# A nanobody against a Burkholderiales phosphatase-family protein

The target is a protein tyrosine phosphatase family protein from Burkholderiales, possibly a single domain of it. The site is built largely from loops and mixes acidic and basic side chains with hydrophobic ones and exposed backbone. A binder has to cover the greasy patches without stranding the polar groups beside them. All structures and outcomes here are computed, and none has been measured experimentally.

Target sequence: MALLLLATAPRAQGIDAPNVVPVTELLVTSGQPTADALSRLGAAGFQAVIYLAPSTVHSAVQEEPALLAKQGIEFVQIPIPFATPSAGHFRTVTAALQRLKDKKVLVHCEVNMRASSMVFLHRVVTLKDEPASAFAFVTRVWSPRGPWRTLIEEQLRESGIRFELL

Starting nanobody: EVQLQESGGGLVQAGGSLRLSCAASGSSLDFLSMGWYRQAPGKQREVVAVITDNGNTFYVDSVKGRFTISRDNAKNTVYLQMNSLKPEDTAVYYCNVLDVDSSSDSEWGKGTLVTVSS

Structure prediction before any mutation:
């Protein structure tokens, strides 16, 4: 009864955050969780958090590293200025996700634009997942534009992956 | 750069309602995600509600079912409808943008004071 209902409750592994997207059982993307939500991540089974926004963004929870450390949750910050995402940022994100592949990971930023896009690239470029299926988890959040669209298109092209972002 | 001005605060009895406005000038709010924040005395500013550029909304648990964030792009304005107000909602309320480099794109405004009496 409850096991099939994951399809009927696409939010929310109990994370109080904007735009929560369960990608797999071990990988969730979201916007910035509240301090209270961060304090409960361990009880929800999370073992690592990858934070993709600079600490200077308006949504930042300054206590986030300390709240995660109290729970034994690994905290990895890879700050990506929203206007200047790069192949280097992607390489750093995908390397972290590879290292954490057997752990339950939350990847988040302010509203999931950075996180959904980087996880898409990880799934398609690194893991070789089918692009249209993977992109559905981005379009629930946004249609990538500007430098994010450019980065995605460049990374797909360099990897020989044919997929139109529509 | 976007310049934001909050308004609509005031003194209200518990159980009452207020509607806050966040008017933007200098740039369009199109394609921007917006947040309402509040700062109670002695506390850090914290998020209350978010509306994304595609219209998805988020509310912290303490305001779910009572507050509604909305936007009117034609008026370049974001609103926070606050119903069933409680003394714990007393704070200065601010709006700001998300998904930009916040250190360079938008400063915090003066906010609008909401005082909820018991």

Numbering runs sequentially along each chain and follows no antibody scheme. Mutations are always in the binder, and each mutant is built on and compared with the parent, the best design up to that point.

At the outset, the binder's CDR1 touches target R145 and V111. CDR2 stretches from target D16–N19 across to R140, V141 and R145. CDR3 meets target F82, E110, V111 and M113, and shares H58 with the framework.

## 1. F31P/D53N/S103P

With F31P/D53N/S103P, predicted binding deteriorates relative to the parent. In CDR1, F31 packs against target R145 and hydrogen-bonds to it through the backbone, whereas proline only grazes it. In CDR2, D53 gives up its salt bridge to R145 and its packing on target M113, and the neutral asparagine bonds to the backbone of target S143 instead. P103 in CDR3 brushes target H58, and the pose shifts. Loosening the hold on R145 is a plausible cause, though the three mutations cannot be separated.

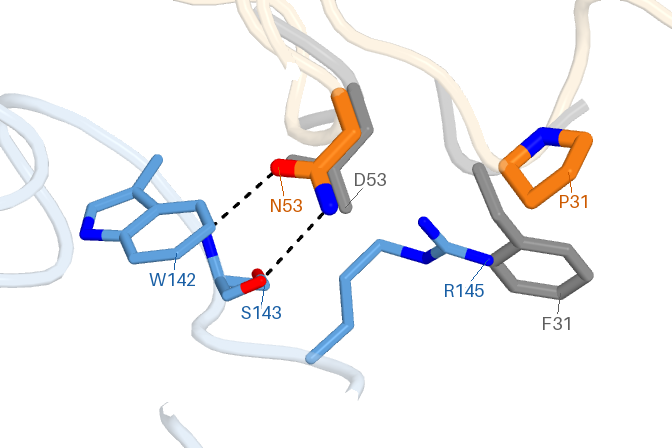
D53N and F31P near target W142, S143 and R145, with the old binder laid onto the new pose, old side chains gray, new ones orange and target residues blue. Here and below, any dashes link polar atoms that lie close in one sampled model; a bond that most other predictions lack is treated as absent in the text.

## 2. V50S/N96K

In the V50S/N96K mutant, modelled recognition of the target is far poorer. V50 in CDR2 lightly touches target P18 and V111, while N96 in CDR3 both packs on and hydrogen-bonds to target H58. Neither replacement holds a steady contact, and the binder moves. Serine may be too small and polar for the first spot, or lysine too long and charged for the second.

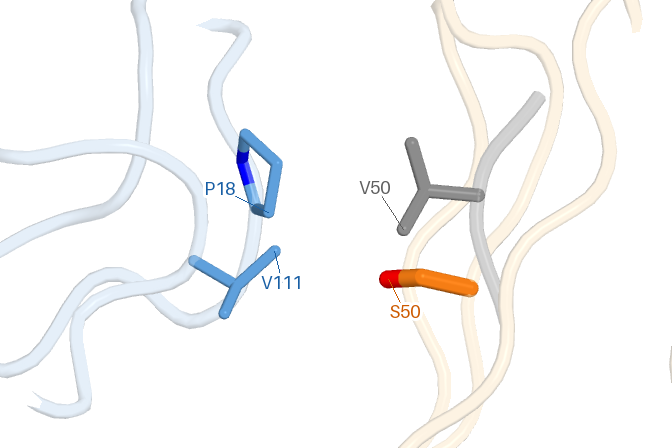
V50S with target P18 and V111.

## 3. V100T/S104D

Consider V100T/S104D, which raises the predicted affinity. Neither CDR3 position does much directly in this model: T100 skims target F82 as valine did, and D104, like serine, has no steady partner. Nearby, however, binder D99 gains hydrogen bonds to the backbone of target N112 and M113. The mutations may help the loop seat that aspartate, since a run of backbone amides is a good home for a carboxylate. Both are carried forward.

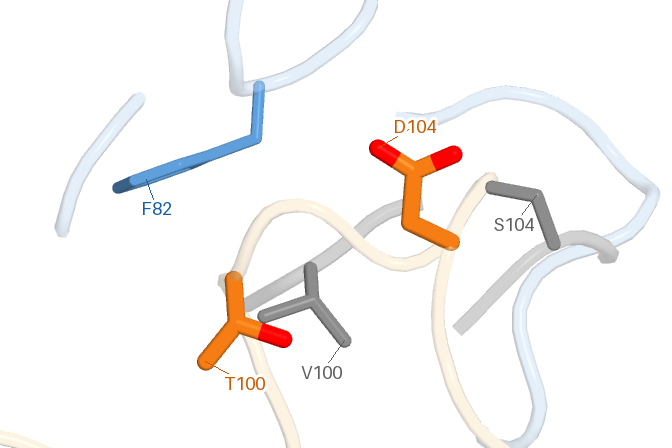
S104D and V100T with target F82.

## 4. S33A/L98W

The predicted effect of S33A/L98W is that binding stays about as it was. Alanine in CDR1 loses the packing of S33 on target V111. Tryptophan in CDR3 covers target E110 and V111 as leucine did, and adds a hydrogen bond to E110. Elsewhere, binder D30 gains a salt bridge to target R145, while D99 loses contacts with target F82 and E110. Gains and losses appear to cancel, and the parent stays.

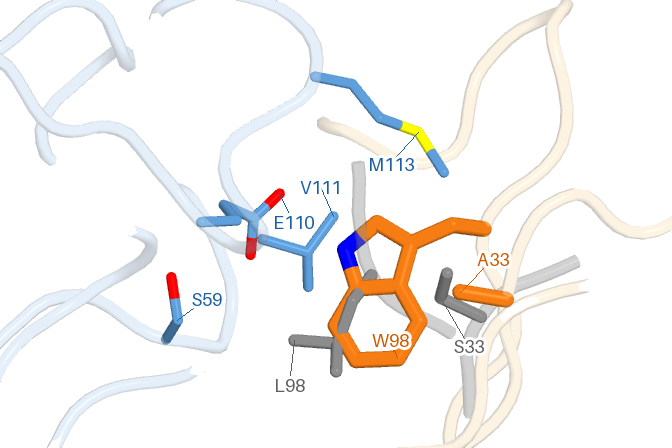
L98W and S33A with target S59, E110, V111 and M113.

## 5. D53Y/Y59N

D53Y/Y59N seems to hurt badly in the model. Tyrosine at 53 packs on target M113 but cannot replace the salt bridge to R145. The pose shifts, and binder N54 and N56 lose their bonds to the backbone of target V141 and R140. Position 59, also in CDR2, just brushes target D16 either way. Suspicion therefore falls on 53, where a second neutral replacement accompanies a setback.

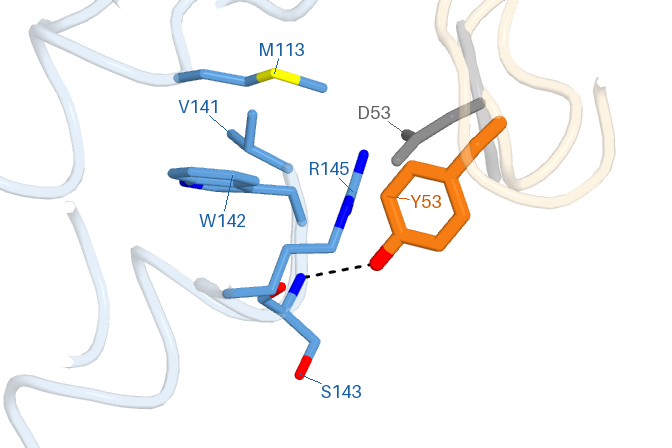
D53Y with target M113, V141, W142, S143 and R145.

## 6. F58M/L98I/D99K

For F58M/L98I/D99K, predicted binding falls steeply. No reliable pose emerges, so only the parent's contacts can guide us. There, F58 in CDR2 lies across target D16, A17 and P18, and L98 covers E110 and V111. D99 bonds to the backbone of target V111, N112 and M113 and pairs with R114. Lysine would bring a positive charge to a site arranged for an anion, which is my leading suspect among the three.

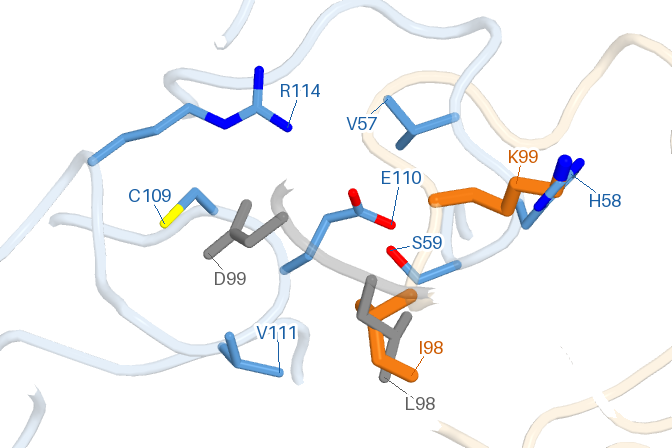
D99K and L98I, laid onto the parent's pose, with target V57–S59, C109–V111 and R114.

## 7. T52A/N96L

In the T52A/N96L mutant, computed recognition about equals the parent's. T52 in CDR2 has only glancing contacts with target N19 and V111, so alanine gives up little. Leucine at 96 keeps the packing on target H58 but cannot hydrogen-bond, and framework W108 picks up a bond to that histidine. The bond from 96 looks dispensable when H58 is otherwise held. Neither mutation is kept.

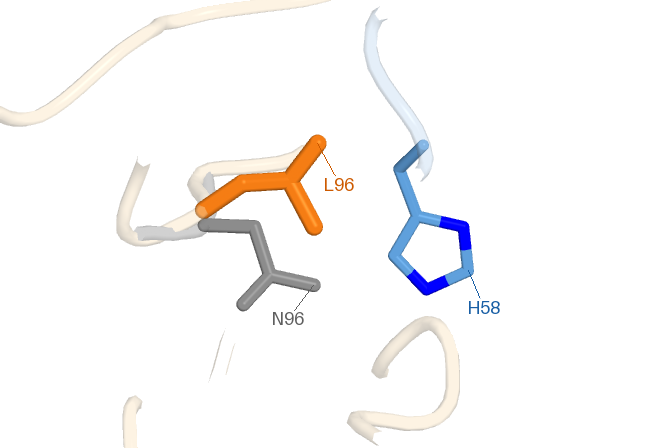
N96L with target H58.

## 8. N54S/Y59K

Consider N54S/Y59K, where predicted affinity is neither raised nor lowered. Serine loses the hydrogen bond from N54 to the backbone of target V141, apparently at little cost. Lysine at 59 only skirts target D16 and makes no salt bridge. The parent stays, and the tolerance at 59 adds some weight to the case against D53Y in mutant 5.

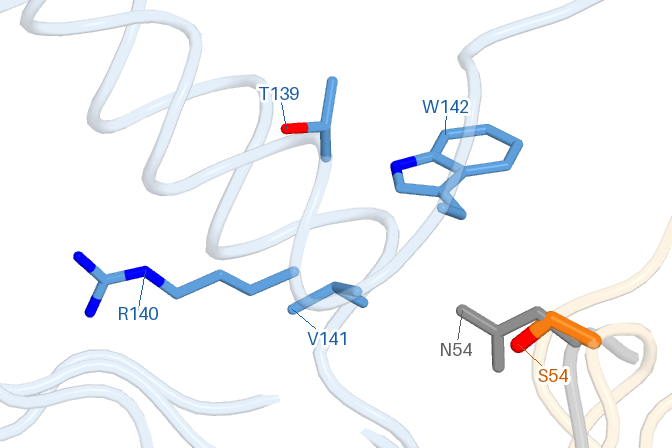
N54S with target T139, R140, V141 and W142.

## 9. F58K/L98G

F58K/L98G is expected to make binding much weaker, and the model finds no dependable pose. Two hydrophobic contacts go at once. A flexible, charged lysine replaces the ring lying on target D16–P18, and glycine leaves no side chain to cover target E110 and V111. Either loss could be responsible.

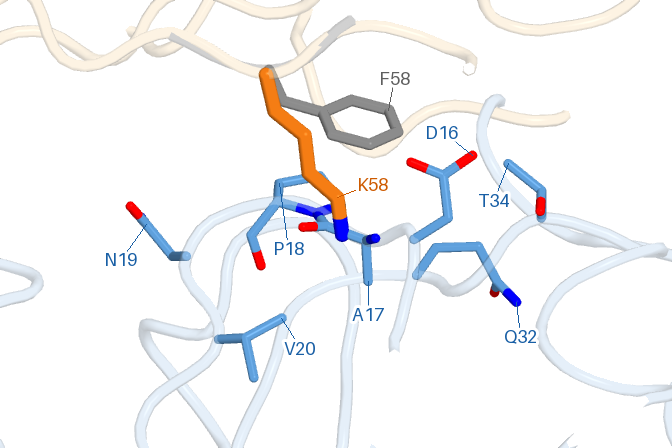
F58K, laid onto the parent's pose, with target D16–V20, Q32 and T34.

## 10. S33R/D105Q

The S33R/D105Q change seems to do serious harm to predicted binding. Serine fits against target V111, but arginine reaches on to M113 and brings its charge close to R145. The binder shifts, losing backbone-mediated hydrogen bonds with target R140, V141 and R145. In CDR3, Q105 gives up only a faint touch on target H58. Bulk and repulsion at 33 are the more obvious explanation.

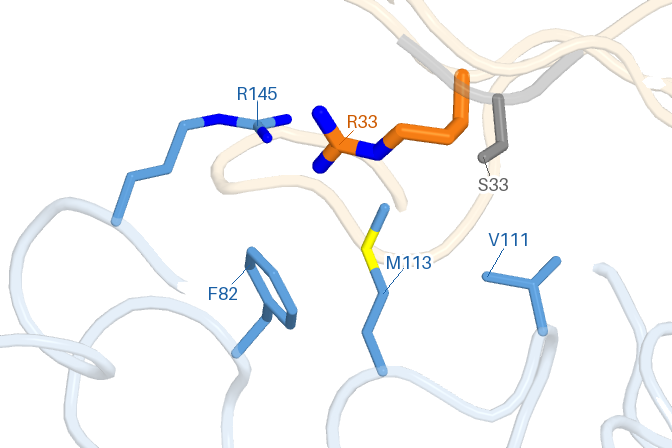
S33R with target F82, V111, M113 and R145.

## 11. S33G/V50S

With S33G/V50S, modelled binding deteriorates sharply. Glycine loses target V111, and serine trades the packing of V50 on target P18 for a marginal contact with N19. In the shifted pose, binder D101 finds target F82 and R114, but N96 no longer packs on H58. Both mutants carrying V50S move and fare badly, suggesting that valine helps position the binder, although it is never changed alone.

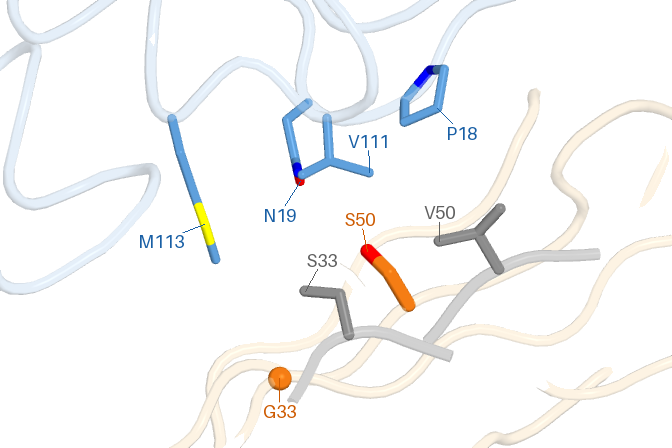
V50S and S33G with target P18, N19, V111 and M113.

## 12. D53E/N54L/D101A

In the D53E/N54L/D101A mutant, predicted recognition improves on the parent's. Glutamate keeps the salt bridge to target R145, and its longer chain also packs on M113. Leucine swaps a seemingly expendable hydrogen bond for hydrophobic contact with target V141. In CDR3, alanine retains only a trace of D101's packing on target A83, while binder F58 gains target T34. Adding nonpolar contact while preserving the charge pair makes chemical sense, but the credit belongs to the set. All three enter the parent.

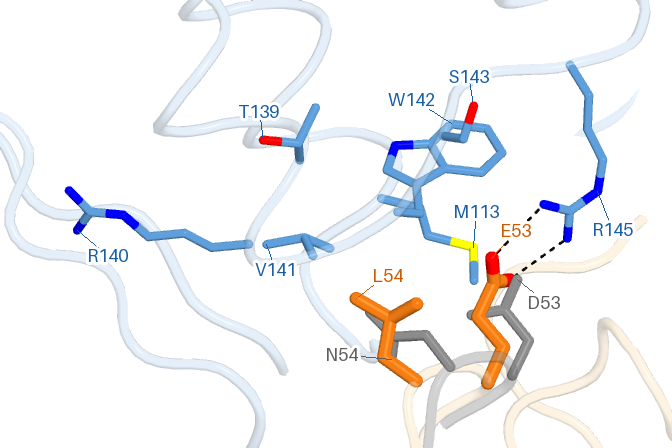
D53E and N54L with target M113, T139–S143 and R145.

## 13. S33P/D99G

Consider S33P/D99G, which lowers the computed affinity. Proline keeps target V111 and adds M113. Glycine at 99 retains the backbone bond to target E110, but loses the bonds to the E110–M113 backbone, the salt bridge to R114 and all the packing. New contacts, including binder T100 on target F82, apparently do not make up for the missing carboxylate.

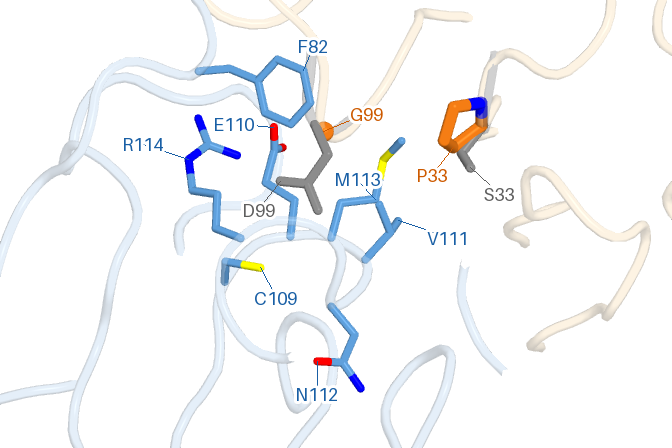
D99G and S33P with target F82 and C109–R114.

## 14. F31D/L98I/S102Q

The likely effect of F31D/L98I/S102Q is that predicted binding gets much weaker. Aspartate at 31 keeps the backbone bond to target R145, but loses the packing and forms no salt bridge. Isoleucine still covers target E110 and V111, and Q102 in CDR3 drops a slight contact with target H58. These modest changes do not explain so large a fall.

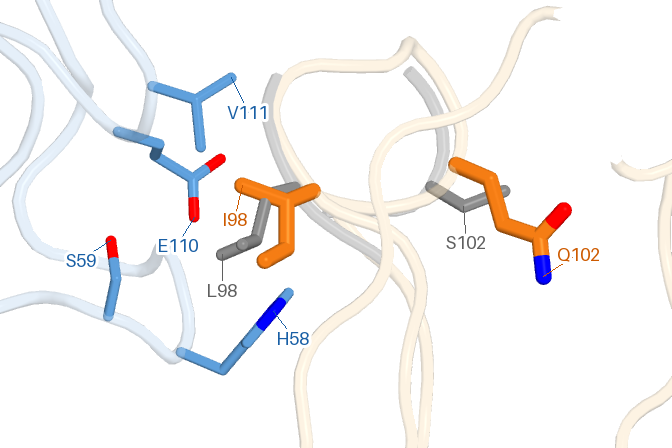
L98I and S102Q with target H58, S59, E110 and V111.

## 15. D99W/D105H

D99W/D105H appears very damaging in the prediction. Tryptophan packs on target F82 but reproduces none of the aspartate's polar network. H105 loses the backbone bond that D105 makes to target H58 in this parent, and binder S103 and D104 let go of target E110 and T56. A positive, a minimal and an aromatic residue at 99 have each accompanied a loss, which points to a need for the carboxylate.

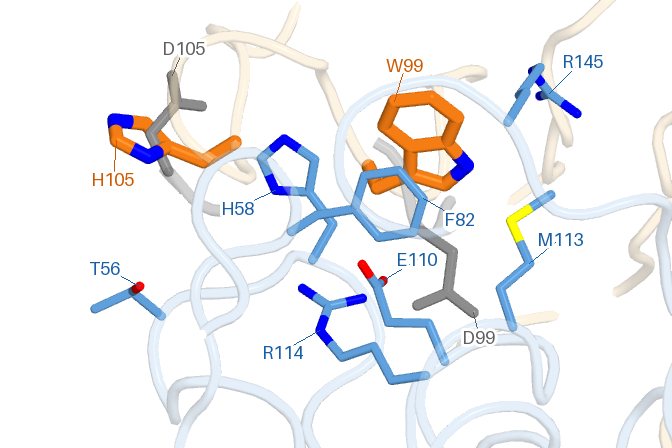
D99W and D105H with target T56, H58, F82, E110, M113, R114 and R145.

## 16. V50K/N56H

For V50K/N56H, predicted binding drops heavily, with no trustworthy pose to inspect. In the parent, V50 rests on target P18 and N56, also in CDR2, hydrogen-bonds to target N19. Lysine would push a long, charged chain into a nonpolar contact, and histidine may not match the geometry of the asparagine's bond.

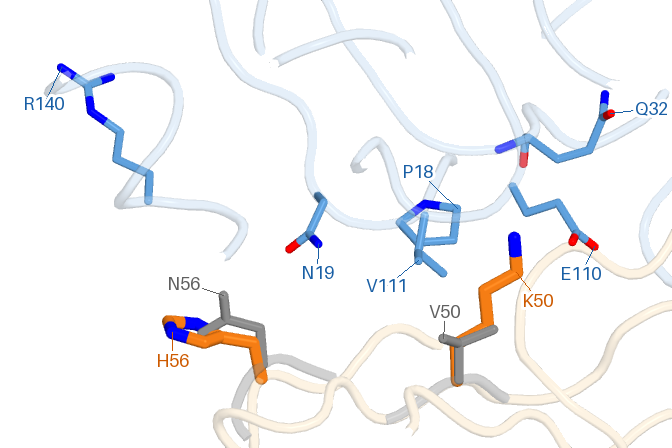
V50K and N56H, laid onto the parent's pose, with target P18, N19, Q32, E110, V111 and R140.

## 17. S103T/E107S

In the S103T/E107S mutant, computed recognition is far poorer, mild as these CDR3 mutations look. In the parent, S103 hydrogen-bonds to target E110, and the backbones of both S103 and E107 bond to target H58. The replacements lose all of these and merely graze H58. Branching at 103 or the lost charge at 107 may alter how the loop lies.

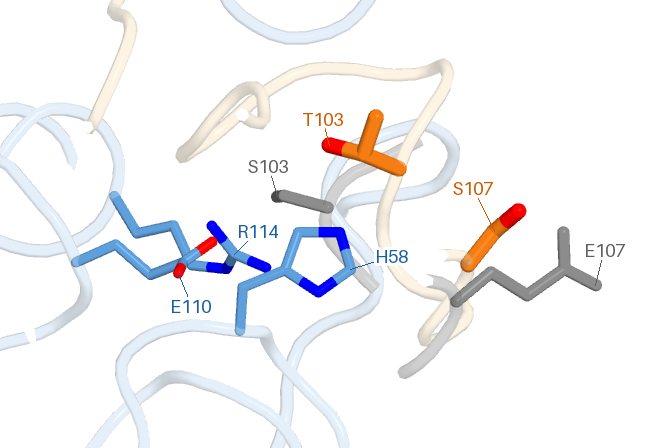
S103T and E107S with target H58, E110 and R114.

## 18. F31P/N96T

Consider F31P/N96T, which raises the predicted affinity over the parent's. Threonine preserves both the packing and the hydrogen bond to target H58, and binder S106 gains a backbone bond to the same histidine. Proline again gives up most of the contact from 31 to target R145, but here the acid at 53 remains. That hints that F31P was not the main problem in mutant 1, without showing that it helps by itself. Both mutations are kept.

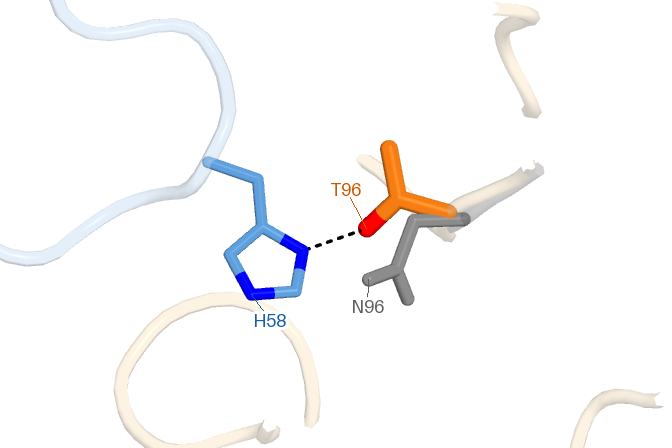
N96T with target H58.

## The best design

Mutant 18 is the best overall and is predicted to bind far better than the start, with a confidently modelled interface. It carries F31P/D53E/N54L/N96T/V100T/D101A/S104D.

Final sequence: EVQLQESGGGLVQAGGSLRLSCAASGSSLDPLSMGWYRQAPGKQREVVAVITELGNTFYVDSVKGRFTISRDNAKNTVYLQMNSLKPEDTAVYYCTVLDTASSDDSEWGKGTLVTVSS

In this model, binder D30 joins E53 in pairing with target R145. D104, which had no steady partner when introduced, now packs on target P54 and P81, bonds to T56 and the backbone of F82, and forms a salt bridge with R114.

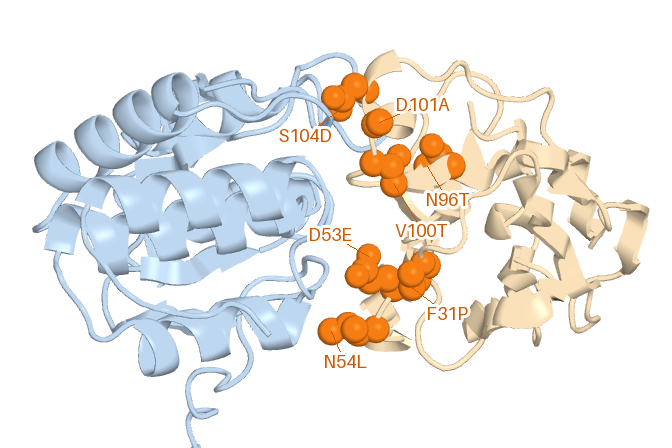
The whole final complex, with the target pale blue, the binder pale orange and side chains that differ from the start as orange spheres.

## What this target wants

The predictions favor carboxylates facing the target's two arginines. Binder D99 sits against the E110–M113 backbone and pairs with R114, supported by D104, even though target E110 is close to both. An acid at binder 53 serves R145, with glutamate in the best design.

Around these, the models favor hydrophobic cover: binder V50 and F58 over target P18 and its neighbours, L54 on V141, and leucine at 98 on E110 and V111, where tryptophan is tolerated alongside S33A. Target H58 is best served by a compact neutral residue such as threonine at 96, helped by W108 and the CDR3 backbone. Serine at 33, asparagine at 56 and serine at 103 are worth keeping for their contacts with target V111, N19 and E110.

The predictions argue against removing the acids at 53 or 99, putting positive charge at 33, 50, 58, 96 or 99, shrinking V50, and disturbing the CDR3 stretch that lies along target H58. Since every mutant changes several residues, these preferences are inferences, firmest where different mutants agree.